A tyrosine sits among leucines and valines on a helix of this plant sulfotransferase, at the site a 70-residue minibinder is designed to cover. All structures and binding outcomes here are computational estimates, and none has been measured.

Target: MSEANTDIDVIHSWSAPRSLSTSLMYSFAQRDDTEVLDEPLYAYFLKVTGAKRPYRDAVLSNMECDGNKVVKDIIFGPGEKKFRYCKHMAKQHLPGLTDELMKRGKHFILIRNPIEILPSFDEHVPSSFLELGLGDLVSLYSELSRLGKPPPVIDAADLRTDPEV

Starting binder: RKFDRERIERVVDEIIEERNFDPDRMMEVARRHGLSEDDAELAIQLVLAEILEKGDATLEELDAVRKYNQ

Modelled complex:
Amino acid sequence: MSEANTDIDVIHSWSAPRSLSTSLMYSFAQRDDTEVLDEPLYAYFLKVTGAKRPYRDAVLSNMECDGNKVVKDIIFGPGEKKFRYCKHMAKQHLPGLTDELMKRGKHFILIRNPIEILPSFDEHVPSSFLELGLGDLVSLYSELSRLGKPPPVIDAADLRTDPEV
Amino acid sequence: RKFDRERIERVVDEIIEERNFDPDRMMEVARRHGLSEDDAELAIQLVLAEILEKGDATLEELDAVRKYNQ
Repeated sequence: MSEANTDIDVIHSWSAPRSLSTSLMYSFAQRDDTEVLDEPLYAYFLKVTGAKRPYRDAVLSNMECDGNKVVKDIIFGPGEKKFRYCKHMAKQHLPGLTDELMKRGKHFILIRNPIEILPSFDEHVPSSFLELGLGDLVSLYSELSRLGKPPPVIDAADLRTDPEV
Repeated sequence: RKFDRERIERVVDEIIEERNFDPDRMMEVARRHGLSEDDAELAIQLVLAEILEKGDATLEELDAVRKYNQ
């Protein structure tokens, strides 16, 4: 707590795969006053869930796997920028993390409506499109709302019409 | 596989009107309308996207959704 540089405003983006979250992160990375963290909880997710992913052992060796250390020392750790933008996947928010993750910083949810991802309702849809992850995002919305902080929900389509963020 | 757009839209509208977002209930509504398993899952995802975008669901309604993730 007292060891963190408190001048950094931490922003948490929560999304599911294929929601244009990487593009949005790079937009924030263009700002002189902002640093970005790309899925800082990924190694924690791999360790706790046992998920098999390419280069699992290298990820576990090179990224911090202790989720509470990630929250304390990396997400809310010291830095030199005014803002720290953290891109998270909703599935990486697992039970057992410190309450500080949800209580601190500003949170928003990024979605992409399934209709926008599908070529059309009349075409064959690869089964991977059905793993859109919106249920995980609803759970995050519910948790933040219980803390009295219902997060803004941003539809990726709206970014295309007003990029002034 | 082709999606039955009209049935999917009807299922989405019925679930939203009912305000019961329990996964078993949503699947029951989808099956009553004759949706395939894939069409039912798409309908449910469309429901979830809508309640997130509108932000009008109560905490009790959102709690029902938690079972979907399991």

Each candidate is made from, and compared with, the best design so far, called the template. Mutations are always in the binder.

## Candidate 1: Q45M/L62I

Binder Gln45 touches target Leu132 and Leu134, while Leu62 meets target Tyr141 and Ser142. What does Q45M/L62I do?

Prediction: Affinity is lower, and the template stays. No reliable pose emerges, and either mutation could be responsible.

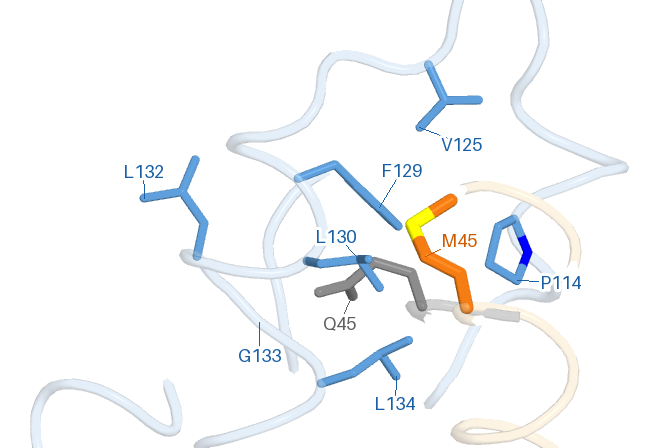
Q45M near target Leu132 and Leu134, with the old side chain gray, the new one orange and the target blue. Throughout, dashed lines are the polar contacts of just the one model drawn; the text follows the consensus of the predictions, so the two can differ.

## Candidate 2: L48M

Leu48, on the binder's third helix, rests against target Leu134 and Val138. How does L48M compare?

Prediction: Affinity is higher, making this the template. Met48 keeps both contacts and adds target Gly135, perhaps because a flexible, unbranched chain follows the surface more closely.

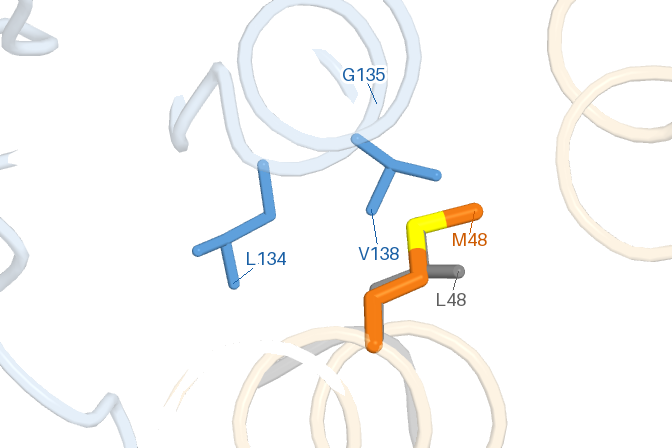
L48M with target Leu134, Gly135 and Val138.

## Candidate 3: V65D

Val65, on the binder's fourth helix, leans on target Val138. What happens with V65D?

Prediction: Affinity is much lower, and the candidate is dropped. Its placement is uncertain; a charge beside a greasy valine probably pays to shed water and gains little in return.

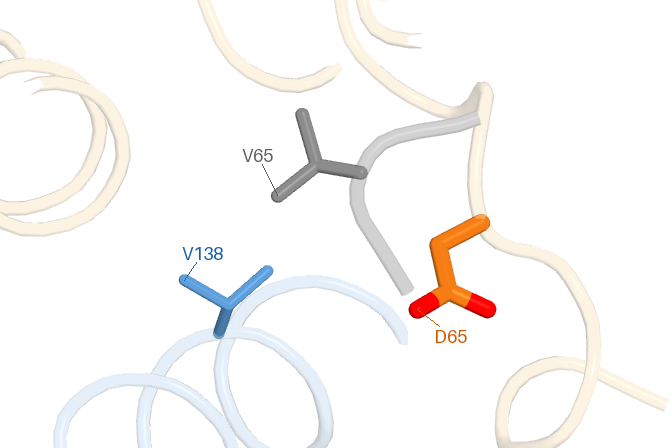
V65D overlaid on the earlier pose, beside target Val138.

## Candidate 4: R1M

The binder's opening residue, Arg1, only grazes target Phe121 and Asp122. Does R1M matter?

Prediction: Affinity is essentially unchanged, so the template stands. Met1 settles against target His124, apparently trading one minor contact for another.

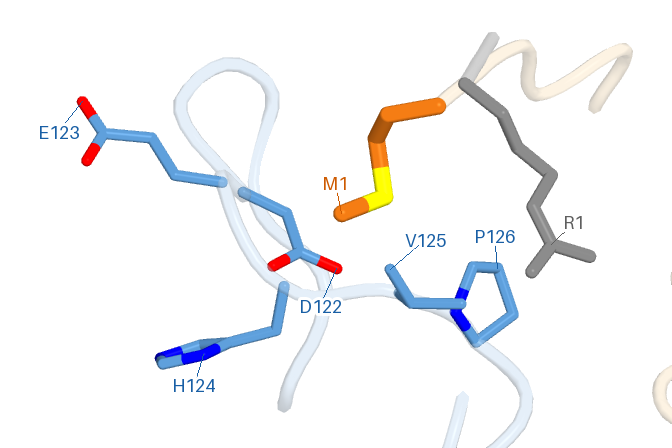
R1M beside the target loop from Asp122 to Pro126.

## Candidate 5: L46A

On the third helix, binder Leu46 contacts target Pro114 and Ile115. What comes of L46A?

Prediction: This design has higher affinity and becomes the template. Ala46 still touches both residues. Binder Arg5 gains a hydrogen bond to the target's Ile115 backbone, while Lys2 and Phe3 reach target Asp122 and Leu130. Although some contacts lapse elsewhere, removing bulk may let the binder's N-terminal end sit closer.

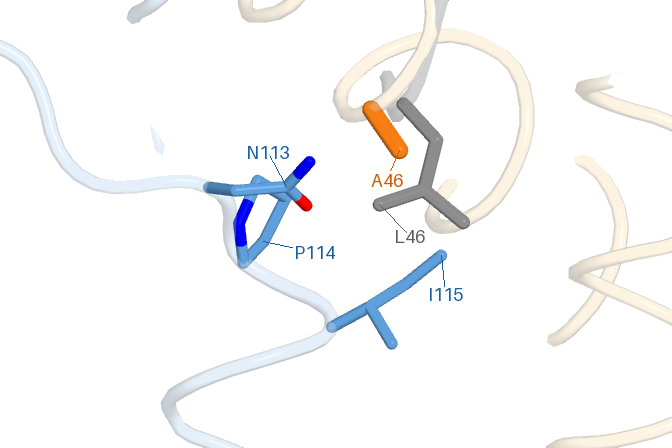
L46A with target Asn113, Pro114 and Ile115.

## Candidate 6: R5Q/L52Q/R66H

Besides that hydrogen bond, binder Arg5 touches target Ile115 and Leu118. Leu52 nestles among target Ile111, Leu137, Val138 and Tyr141, and Arg66 meets target Ser139. How does R5Q/L52Q/R66H fare?

Prediction: Affinity is far lower, and the template is retained. The model finds no convincing arrangement. Polar glutamine in a hydrophobic cluster is one suspect among the three mutations.

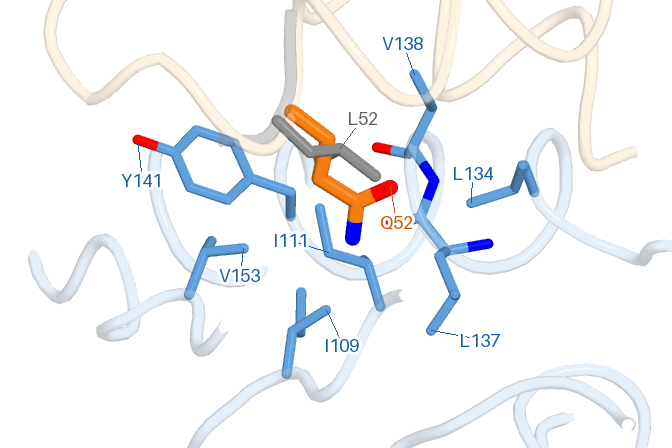
L52Q overlaid on the earlier pose, near target Ile111, Leu137, Val138 and Tyr141.

## Candidate 7: D38L/L52Y/E53T

Binder Asp38 touches target Leu130, Leu52 occupies the same cluster, and Glu53 lies near the like charges of target Asp155 and Asp158. What about D38L/L52Y/E53T?

Prediction: Much lower affinity rules this one out. The pose is unreliable. Tyrosine may be too large for the cluster, though it is not tested alone.

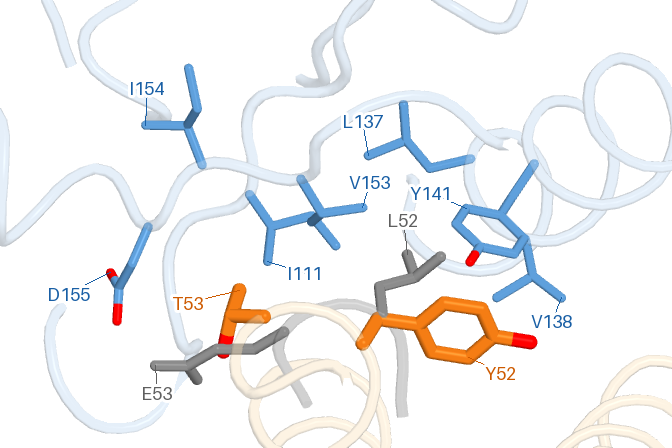
L52Y/E53T near target Ile111, Tyr141 and Asp155.

## Candidate 8: F3N/V65I

Phe3, in the binder's opening loop, lies across target Leu118, Val125, Phe129 and Leu130, and Val65 touches target Val138. What follows from F3N/V65I?

Prediction: Affinity is sharply lower, and neither mutation is kept. Ile65 still meets Val138, but Asn3 has no stable partner, and binder Lys2, Arg5 and Glu9 lose contacts too. This suggests that the aromatic ring anchors that end.

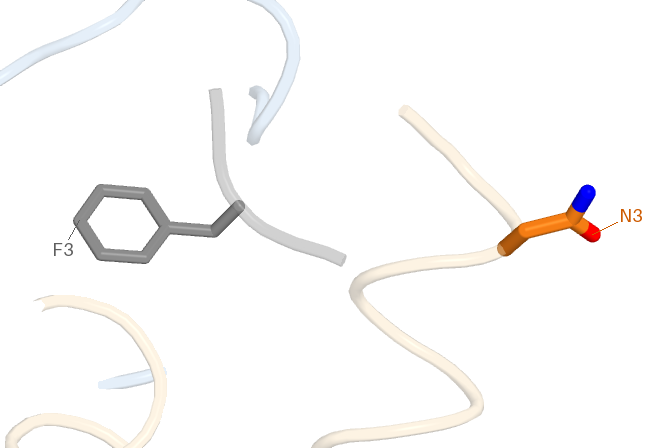
F3N, with the earlier binder overlaid on the new pose.

## Candidate 9: L42S

Binder Leu42, on the third helix, sits against target Pro114, Leu118 and Phe129. What is the effect of L42S?

Prediction: The template stays, as affinity is far lower. Ser42 retains only Leu118, and binder Phe3 loses Phe129 and Leu130. Neighbors pick up some contacts, but a small polar side chain probably leaves this oily patch underfilled.

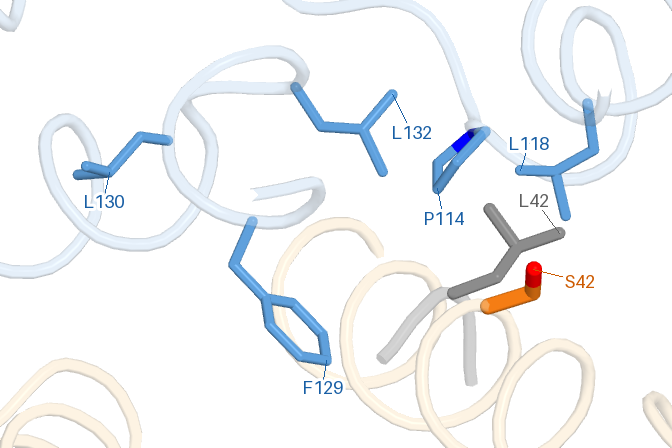
L42S with target Pro114, Leu118 and Phe129.

## Candidate 10: L59F/R66M

On the binder's fourth helix, Leu59 touches target Arg146 and Arg66 touches target Ser139. How does L59F/R66M do?

Prediction: Affinity is higher, and both mutations enter the template. Phe59 adds target Ser145, while Met66 spans target Val138, Ser139 and Ser142. Broader coverage of this helix is a plausible reason, though the credit cannot be divided.

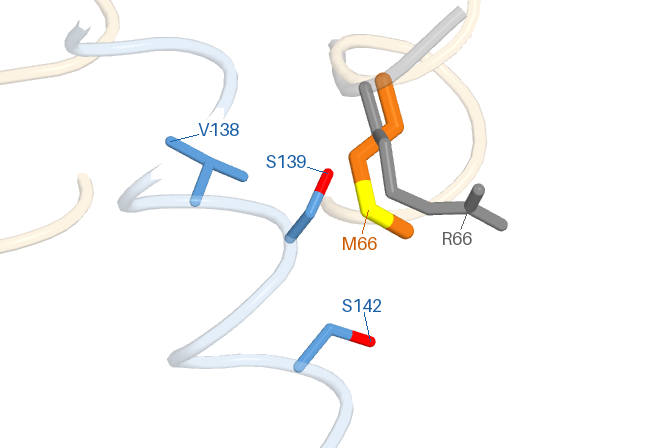
R66M with target Val138, Ser139 and Ser142.

## Candidate 11: D38E/F59Y/L62M

Binder Asp38 meets target Leu130, Phe59 covers target Ser145 and Arg146, and Leu62 touches target Tyr141 and Ser142. Where does D38E/F59Y/L62M lead?

Prediction: It leads to much lower affinity and is set aside. Tyr59 hydrogen-bonds to the Ser145 backbone and Met62 adds target Val138, but Glu38 leaves Leu130, and binder Phe3, Arg5 and Leu52 each lose a contact. The local gains may come at the expense of overall fit.

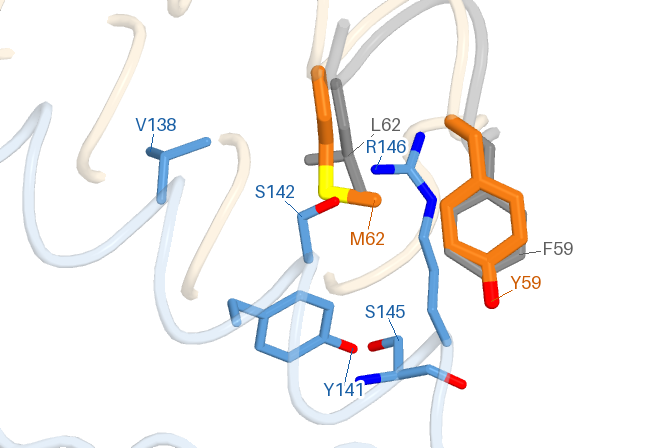
F59Y/L62M with target Val138, Tyr141, Ser142, Ser145 and Arg146.

## Candidate 12: V65Y

Binder Val65 now just brushes target Val138. What does V65Y bring?

Prediction: Affinity is far lower, so valine remains. No dependable pose appears. Since aspartate also fares poorly, the position may need something both compact and nonpolar.

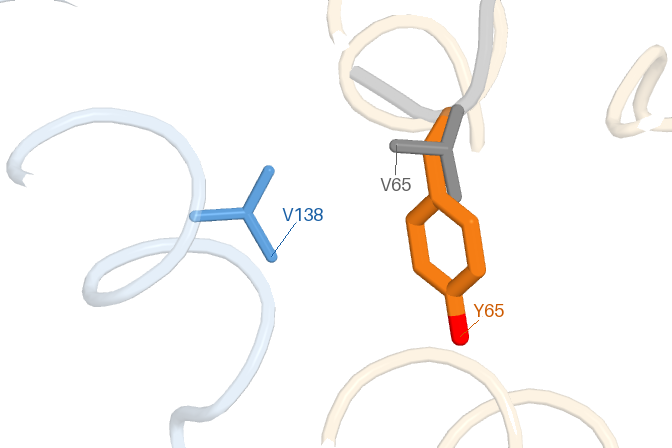
V65Y beside target Val138.

## Candidate 13: R1M/R32E

Binder Arg1 now rests on target Val125 and Ser127, while Arg32, on the second helix, has no lasting target contact. What does R1M/R32E do?

Prediction: Affinity holds about level, and the template is unchanged. Met1 adds target Leu130 and a backbone-to-backbone hydrogen bond with Val125, while Glu32 stays off the target. The new contacts bring no evident net benefit.

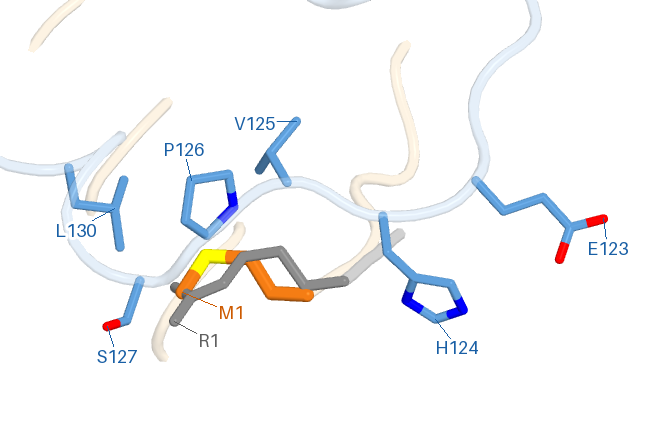
R1M with target Val125, Ser127 and Leu130.

## Candidate 14: F59I

The ring of binder Phe59 lies against target Ser145 and Arg146. How does F59I compare?

Prediction: Isoleucine gives lower affinity and is not adopted. Like the original leucine, it reaches only Arg146, suggesting that a broad ring covers this spot better.

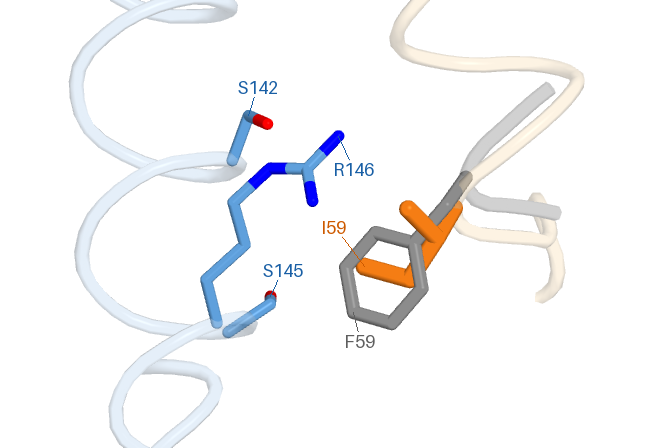
F59I with target Ser142, Ser145 and Arg146.

## Candidate 15: R1M/I16M/E53R

Binder Arg1 touches target Val125 and Ser127, Ile16 on the first helix has no regular target partner, and Glu53 sits near target Asp155. What happens with R1M/I16M/E53R?

Prediction: Affinity is higher, and all three join the template. Met1 repeats its contacts from candidate 13, Met16 stays off the interface, and Arg53 skims target Ile111, Val153 and Asp155. Because R1M made little difference before, relief of charge repulsion at position 53 is a plausible but unproven explanation.

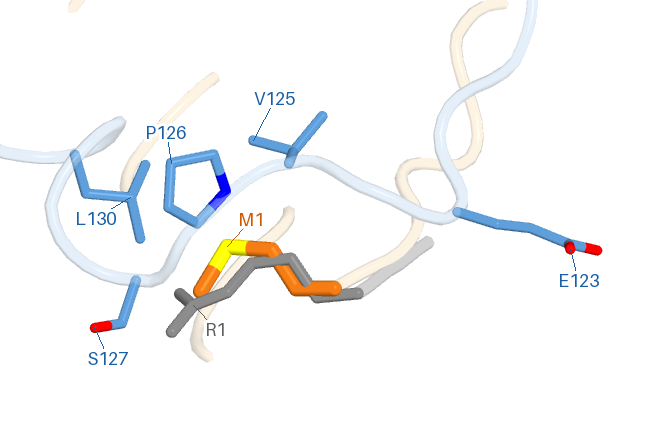
R1M beside target Val125, Pro126, Ser127 and Leu130.

## Candidate 16: M1R/A46L/M66R

Binder Met1 holds target Val125, Ser127 and Leu130; Ala46 meets target Pro114 and Ile115; Met66 spans target Val138, Ser139 and Ser142. What does M1R/A46L/M66R yield?

Prediction: Affinity is much lower, and the template stands. Arg1 disengages and Arg66 keeps only Ser139, though binder Arg53 gains a salt bridge to target Asp155. Leu46 touches the same pair, yet the N-terminal contacts gained with L46A vanish, consistent with bulk there holding that end away.

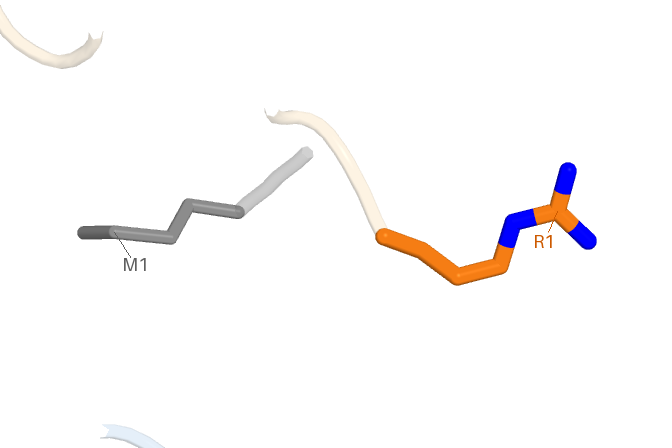
M1R, with the earlier binder overlaid on the new pose.

## Candidate 17: L42I

Binder Leu42 still touches target Pro114, Leu118 and Phe129. Does L42I change things?

Prediction: Affinity is about the same, and leucine stays. Ile42 exchanges Pro114 for target Leu130, and a few contacts lapse elsewhere. Unlike serine, it seems to supply enough hydrophobic bulk.

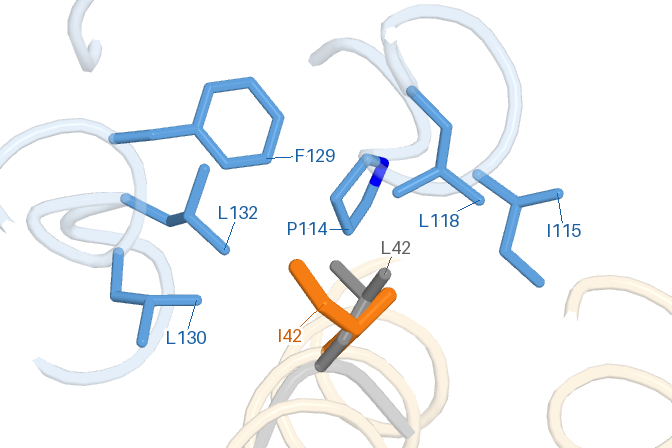
L42I with target Pro114, Leu118, Phe129 and Leu130.

## What the predictions favor

Candidate 15 is the best overall, with a confidently modelled interface and far higher predicted affinity than the start. It carries R1M/I16M/L46A/L48M/E53R/L59F/R66M.

Final binder: MKFDRERIERVVDEIMEERNFDPDRMMEVARRHGLSEDDAELAIQAVMAEILRKGDATFEELDAVMKYNQ

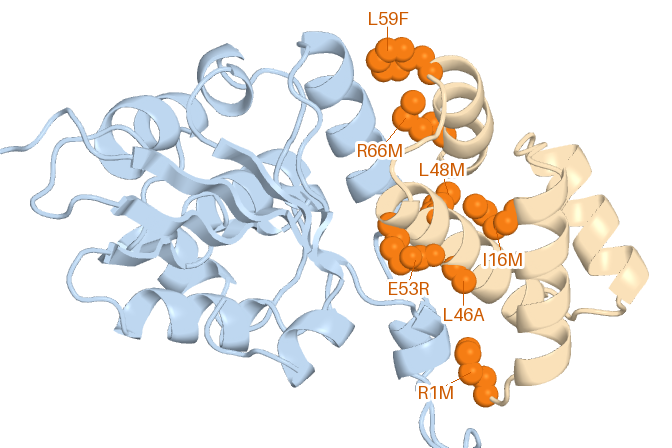
The final complex, with the target pale blue, the binder pale orange and mutated side chains as orange spheres.

The predictions favor nonpolar coverage of two target regions. Around target Leu118 and Phe129, they favor phenylalanine at binder position 3 and leucine or isoleucine at 42. Alanine at 46 appears to leave room for binder Arg5 to bond with the target's Ile115 backbone.

Along the target helix bearing Val138 and Tyr141, they favor methionine at binder position 48, phenylalanine at 59 and valine at 65. Leucines at 52 and 62 and methionine at 66 also fit, though that evidence comes from combined mutations. Polar contacts complete the modelled interface, including a salt bridge from binder Asp63 to target Arg146.

Avoid small polar residues on the hydrophobic patches, leucine's bulk at 46, aspartate or tyrosine at 65 and, more tentatively, a negative charge at 53 facing target Asp155.